A valine sits between a lysine and an arginine on one strand of the nitrile hydratase beta subunit from Chloroflexota, a small greasy spot in a highly charged neighborhood. That strand, together with nearby strands and loops, formed the site for a designed nanobody.

The target: MAKFVEGQRIRVSANSPAAPKALRDRLGVITSVVISHAPADFIAAHALEDSAEQKYEVKFEFDEKVRQVGEAQLETA

The starting nanobody: QVQLQESGGGLVQAGGSLRLSCAASGGTSSIASMAWFRQAPGKAREFAAGIRLFGDSTDYEDSVKGRFTISRDNAKNTMYLQMNSLKPEDTAVYYCAASDFYYSGRPYRPEQYDYWGKGTQVTVSS

In silico complex, binder last:
Amino acid sequence: MAKFVEGQRIRVSANSPAAPKALRDRLGVITSVVISHAPADFIAAHALEDSAEQKYEVKFEFDEKVRQVGEAQLETA
Amino acid sequence: QVQLQESGGGLVQAGGSLRLSCAASGGTSSIASMAWFRQAPGKAREFAAGIRLFGDSTDYEDSVKGRFTISRDNAKNTMYLQMNSLKPEDTAVYYCAASDFYYSGRPYRPEQYDYWGKGTQVTVSS
């Protein structure tokens, strides 16, 4: 289900238009995989596109801050 | 741009209760933490209660533990502070604050928060 796992080192994509400019190319570690509580049949029925994106808490190496980042913004380091 | 609006303040007798609300609007999808700070006359703004939006982790200043409860309705982007057993010492302006980040394992300080409401007055009479 989730592409990345807790503890995994990742990079924010330099090329994603969705990625905040200040975070592009920054390295971090997944500290939490954000869990959806919506039922699976409910999600599939309505294509909740923005609310369906898998999200993560990422602790960034350059500033030690933990931020929420969407799956589309991330790649393996 | 994130905007925060507090409501629910007022005058209450000692021992009473109030519920504060903080409605967040604007670019709120990146908010990672929210908090209530309070400032009594002539004193520094101090942390009262905080919440991290993923995992629903909450923290409280010692003097309010057991009396105050912070919560959030994610669907409404609204944070609440239920204040019970109020004391005259709780008299202050209460500020809602938000940030798109937090530091793990560090004290809550006003400098960590980029977005602030205008504050709501809470007055507890003896």

All structures and binding effects here were predicted from computer models, not measured. Residues are numbered sequentially along each chain, not by an antibody scheme.

At the start, the nanobody's CDR3 loop lay along the target's Glu64, Lys65 and Val66, while CDR1 and CDR2 both reached its Gln68. Each variant was built on, and compared with, the best design so far, called the template. Swaps are always in the nanobody.

Y102D replaced a CDR3 tyrosine that lay against the target's Glu57 and Val66, hydrogen bonding to Glu57 and pairing backbone to backbone with Val66. Introduced into the template, it produced a large loss in predicted binding. No reliable pose emerged. Aspartate probably failed to cover the valine while bringing a negative charge close to the glutamate.

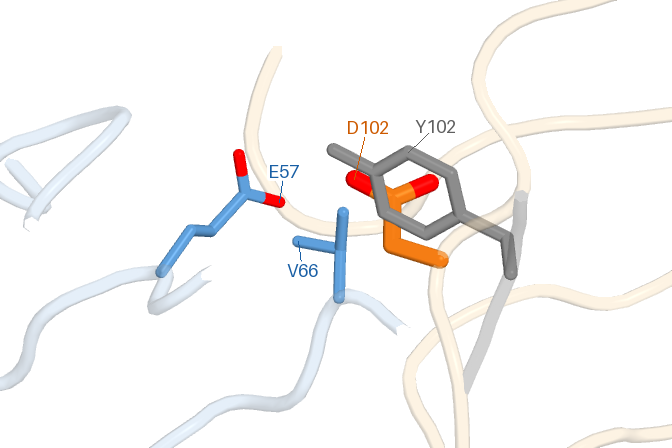
Y102D laid onto the template's pose, with the old side chain in gray, the new one in orange and the target's Glu57 and Val66 in blue. The close-ups each come from a single predicted structure, whose polar contacts are dashed; the text goes by what most predictions agree on, which may be fewer bonds.

S29A changed a CDR1 serine whose backbone hydrogen bonded to the target's Gln68. The variant was predicted to associate less readily than the template, and its position was uncertain. Alanine has the same backbone groups, so the contacts don't explain the loss.

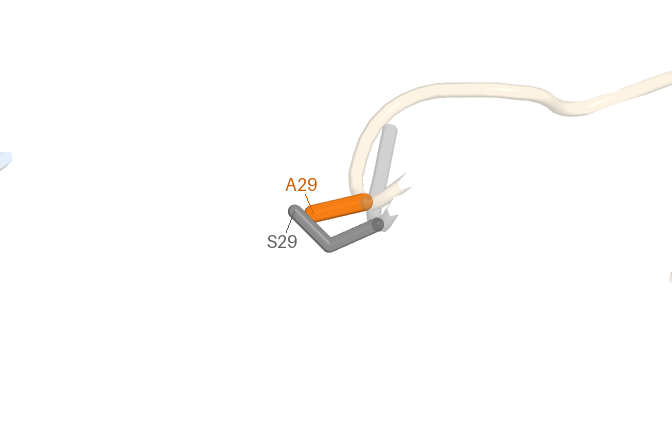
S29A laid onto the template's pose, with no target residue close enough to draw.

D100E lengthened a CDR3 aspartate that only grazed the target's Val66 and Arg67. In the computational screen, it was predicted to weaken binding. The model found no dependable placement, so keeping the charge was apparently not enough.

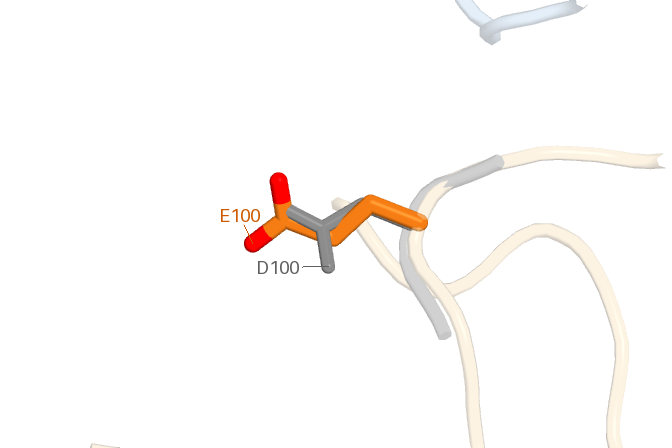
D100E on the template's pose, with no target residue in drawing range.

D100G removed that lightly touching side chain altogether. When it was modeled, the complex was destabilized, again without a clear pose. With both a longer acid and glycine faring worse, aspartate may have helped hold the loop in shape.

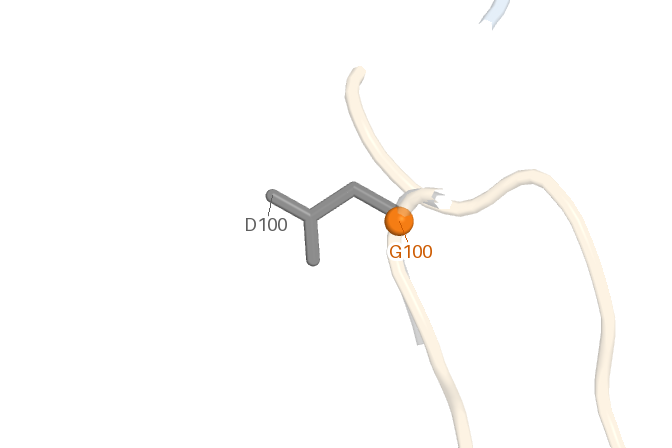
D100G on the template's pose, with no target residue near enough to show.

F54A and Y102M came together, removing the CDR2 ring that rested on the target's Val34, Glu57 and Gln68 and the CDR3 ring on Glu57 and Val66. The pair produced a steep drop in predicted binding. No convincing complex formed. Both swaps gave up flat packing surface, but their shares of the loss can't be separated.

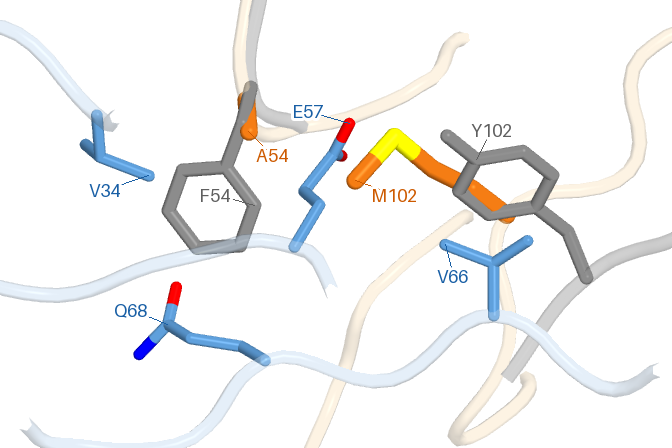
F54A and Y102M on the template's pose, with the target's Val34, Glu57, Val66 and Gln68.

A32V enlarged a CDR1 alanine that just brushed the target's Val66. This variant was predicted to associate more readily and became the template. The pose shifted, and Val32 settled against the target's Gln68. Its extra methyl groups likely filled space that alanine had left empty.

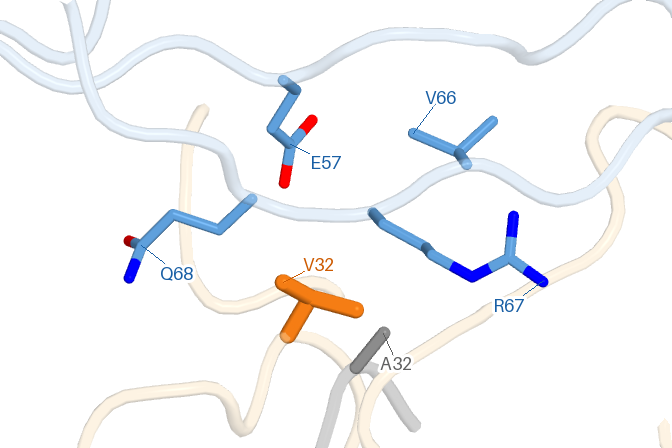
A32V beside the target's Glu57, Val66, Arg67 and Gln68.

F101Y added a hydroxyl to the CDR3 ring resting on the target's Lys65. The screen predicted about the same binding, so the template stayed. Although the pose moved, tyrosine also lay on Lys65, suggesting that either ring could cover the lysine's hydrocarbon stem.

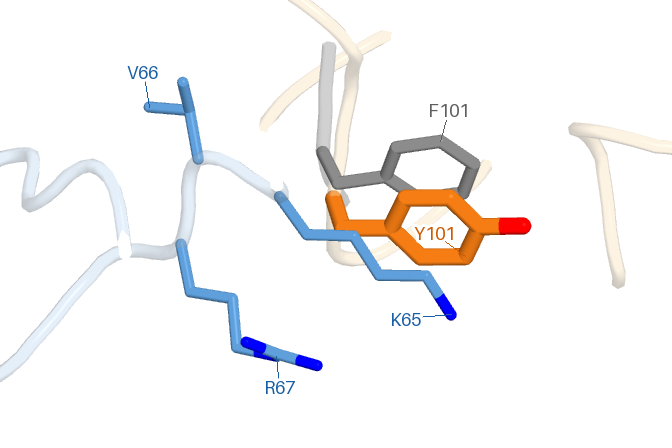
F101Y beside the target's Lys65, Val66 and Arg67.

V32L and S33Q enlarged neighboring CDR1 residues, the valine on the target's Gln68 and a serine with no steady target contact. The modeled complex was strongly destabilized and had no trustworthy pose. Crowding is plausible, though either swap could have caused it.

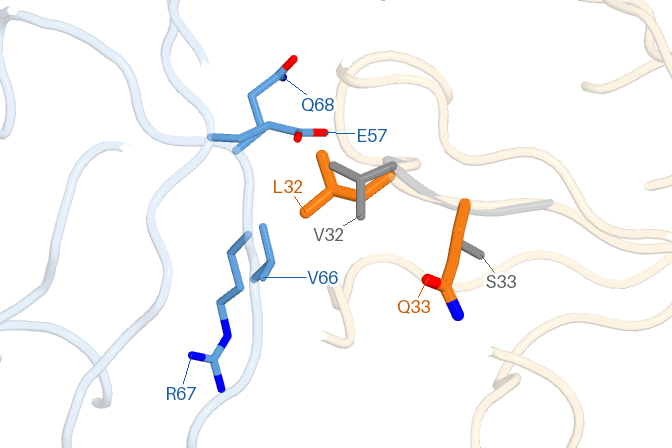
V32L and S33Q on the template's pose, near the target's Glu57, Val66, Arg67 and Gln68.

D56G stripped the side chain from a CDR2 aspartate that made no lasting contact with the target. It produced little net change in predicted binding and was not kept. The pose shifted, but glycine found no steady partner either, so this position probably contributed little.

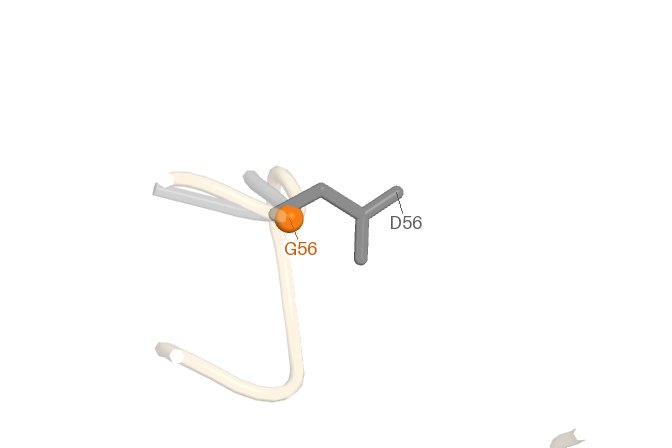
D56G, with no target residue close enough to draw.

F54K and Y102W put lysine in place of the ring on the target's Val34, Glu57 and Gln68, and tryptophan in place of the tyrosine on Glu57 and Val66. The variant was predicted to associate far less readily, and could not be placed with confidence. Lysine lacks a flat face, and tryptophan is bulkier than tyrosine and lacks its hydroxyl. Either could have been responsible.

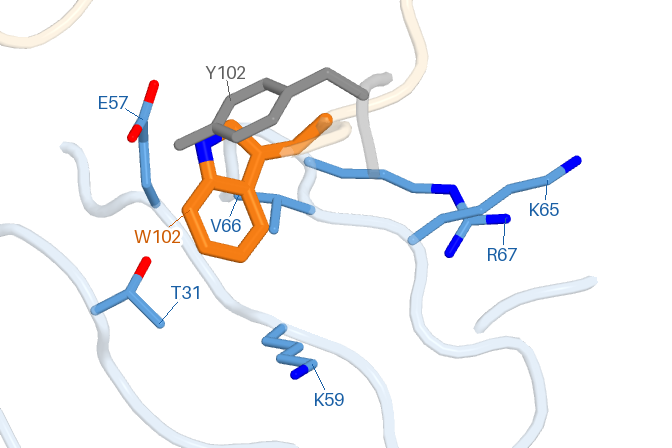
Y102W on the template's pose, among target residues including Glu57, Lys59 and Val66.

R106Y replaced a CDR3 arginine at the fringe of the target's Glu64. In the screen, it was predicted to weaken binding. The pose changed, and tyrosine kept no steady contact. Even a glancing arginine may have supplied useful attraction to that acidic residue.

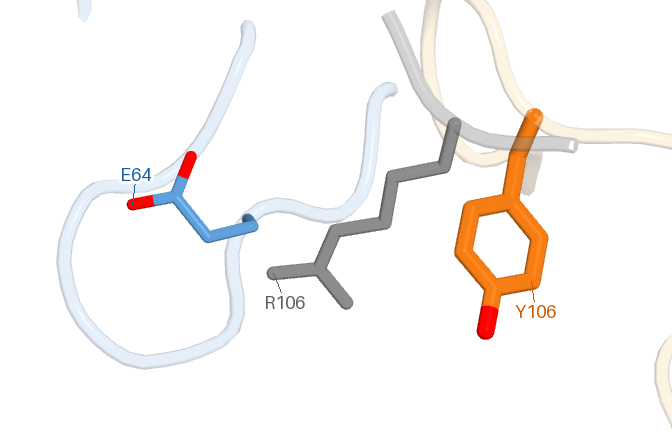
R106Y near the target's Glu64.

G55A and F101Y paired a change at a CDR2 glycine, which had no steady target contact, with another try at the ring on the target's Lys65. When they were modeled, the complex was stabilized, and both entered the template. Ala55 lightly touched the target's Glu57, Tyr101 stayed on Lys65, and the nanobody's Phe54 left Gln68. Since F101Y alone had made little difference, the gain may have come from alanine stiffening CDR2 or from the combination. G55A was never tried alone.

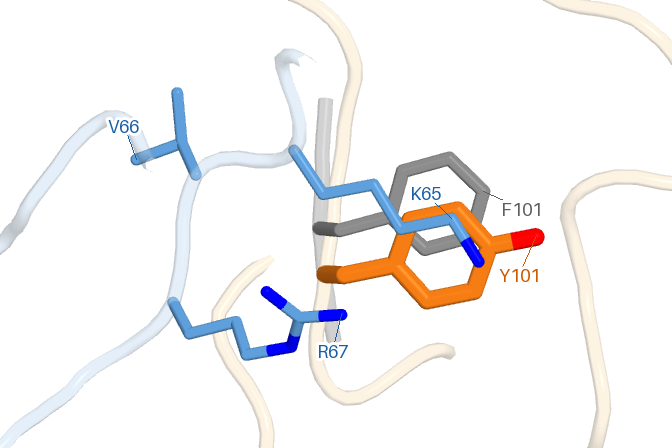
F101Y in the double variant, beside the target's Lys65, Val66 and Arg67.

D100E and Y101K altered the aspartate at the edge of the target's Val66 and Arg67 and the tyrosine on Lys65. Introduced into the template, they produced a large predicted loss in binding, with no reliable pose. D100E had hurt an earlier template, but this variant couldn't show how much each swap mattered.

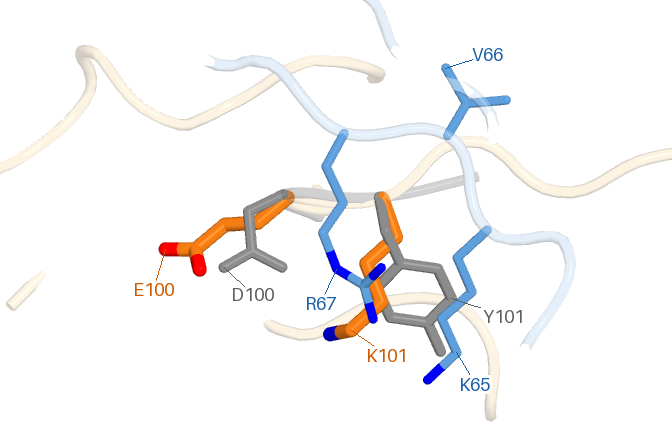
D100E and Y101K on the template's pose, with the target's Lys65, Val66 and Arg67.

Y101K was then tried alone, trading the ring on the target's Lys65 for another lysine. The variant was predicted to associate much less readily and also lacked a clear pose. This swap was thus damaging by itself, presumably through lost ring packing, perhaps compounded by repulsion from the target's Lys65 and Arg67.

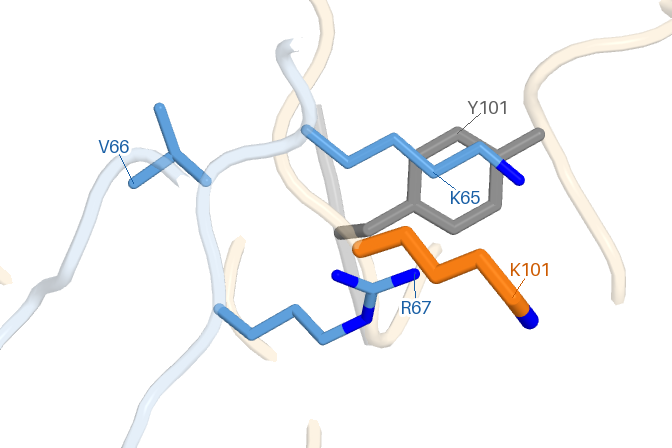
Y101K on the template's pose, with the target's Lys65, Val66 and Arg67.

S104L replaced a CDR3 serine that scarcely reached the target's Val66. The screen predicted stronger binding, and the swap joined the template. Leucine pressed against Val66, probably shielding more of that nonpolar side chain from water than a small, polar serine could.

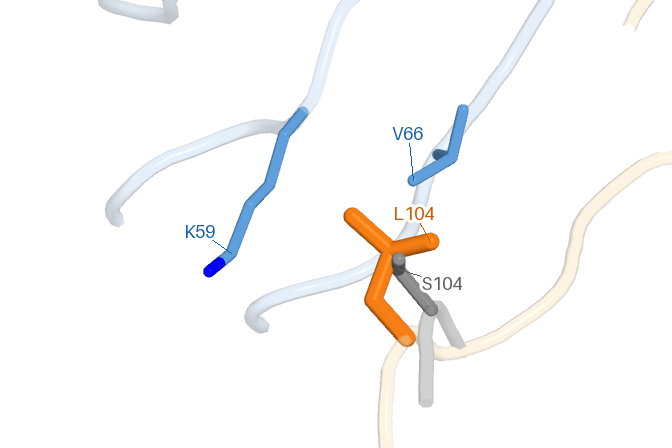
S104L beside the target's Lys59 and Val66.

Y101L put a branched, uncharged side chain in place of the ring on the target's Lys65. The modeled complex was severely destabilized, leaving no dependable pose. Charge repulsion could not account for this loss. With phenylalanine and tyrosine tolerated, but neither lysine nor leucine, the position seemed to need an aromatic face.

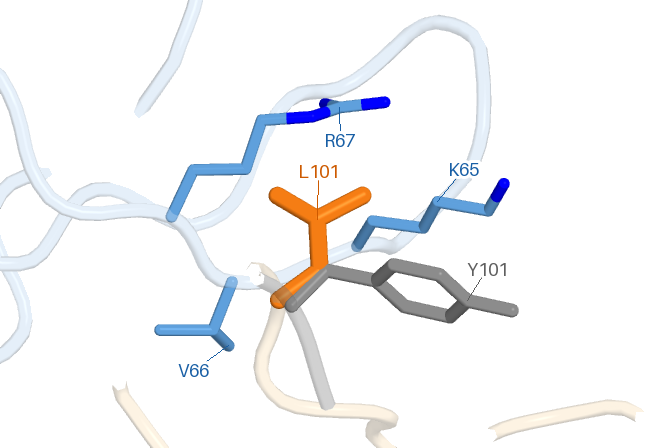
Y101L on the template's pose, with the target's Lys65, Val66 and Arg67.

M34Y and Y103D changed a CDR1 methionine, by now resting on the target's Phe42, and the CDR3 tyrosine lying across Glu64 and Lys65. Together they produced a large loss in predicted binding, and no convincing complex formed. Aspartate may have been repelled by the target's Asp63 and Glu64, or the new ring may have been too bulky. Neither swap was tested separately.

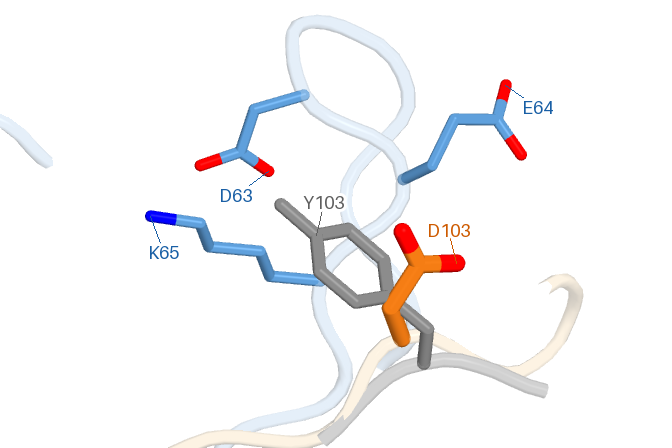
Y103D on the template's pose, near the target's Asp63, Glu64 and Lys65.

The best design overall carried A32V, G55A, F101Y and S104L. It was predicted to bind far better than the starting nanobody, with moderate confidence in the modeled interface.

Its sequence: QVQLQESGGGLVQAGGSLRLSCAASGGTSSIVSMAWFRQAPGKAREFAAGIRLFADSTDYEDSVKGRFTISRDNAKNTMYLQMNSLKPEDTAVYYCAASDYYYLGRPYRPEQYDYWGKGTQVTVSS

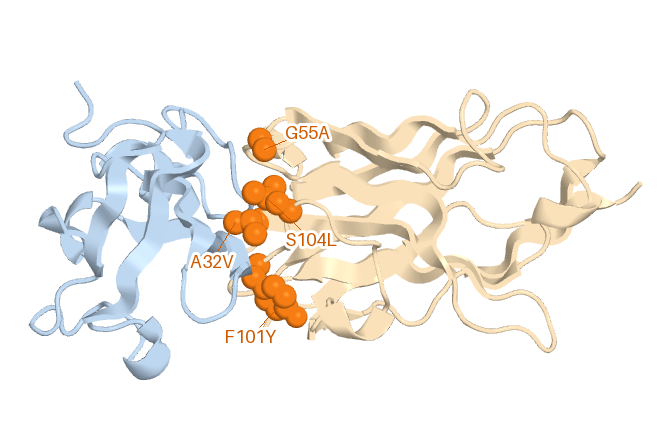
The final complex, with the target in pale blue, the nanobody in pale orange and the side chains that differ from the start as orange spheres.

For this target, the predictions favor a run of aromatic residues in CDR3: phenylalanine or tyrosine at 101 over the target's Lys65, Tyr102 hydrogen bonding to Glu57 and pairing with Val66's backbone, and Tyr103 across Glu64 and Lys65. They also favor modest nonpolar additions where the nanobody had only grazed the target, with Leu104 on Val66 and Val32 on Gln68.

The final model also used the target's loop residues. The nanobody's Phe54 lay on Val34, Ala40 and Asp41, its Met34 and framework Asn77 on Phe42, and its framework Asn74 on Pro39. None of these positions was varied alone, so their individual needs remain uncertain.

The predictions argue against putting charged or aliphatic side chains in place of the interface rings, and against enlarging positions 32 and 33 together. They also favor leaving Ser29, Asp100 and Arg106 alone, since every swap tried there cost predicted binding despite how little those side chains touched the target.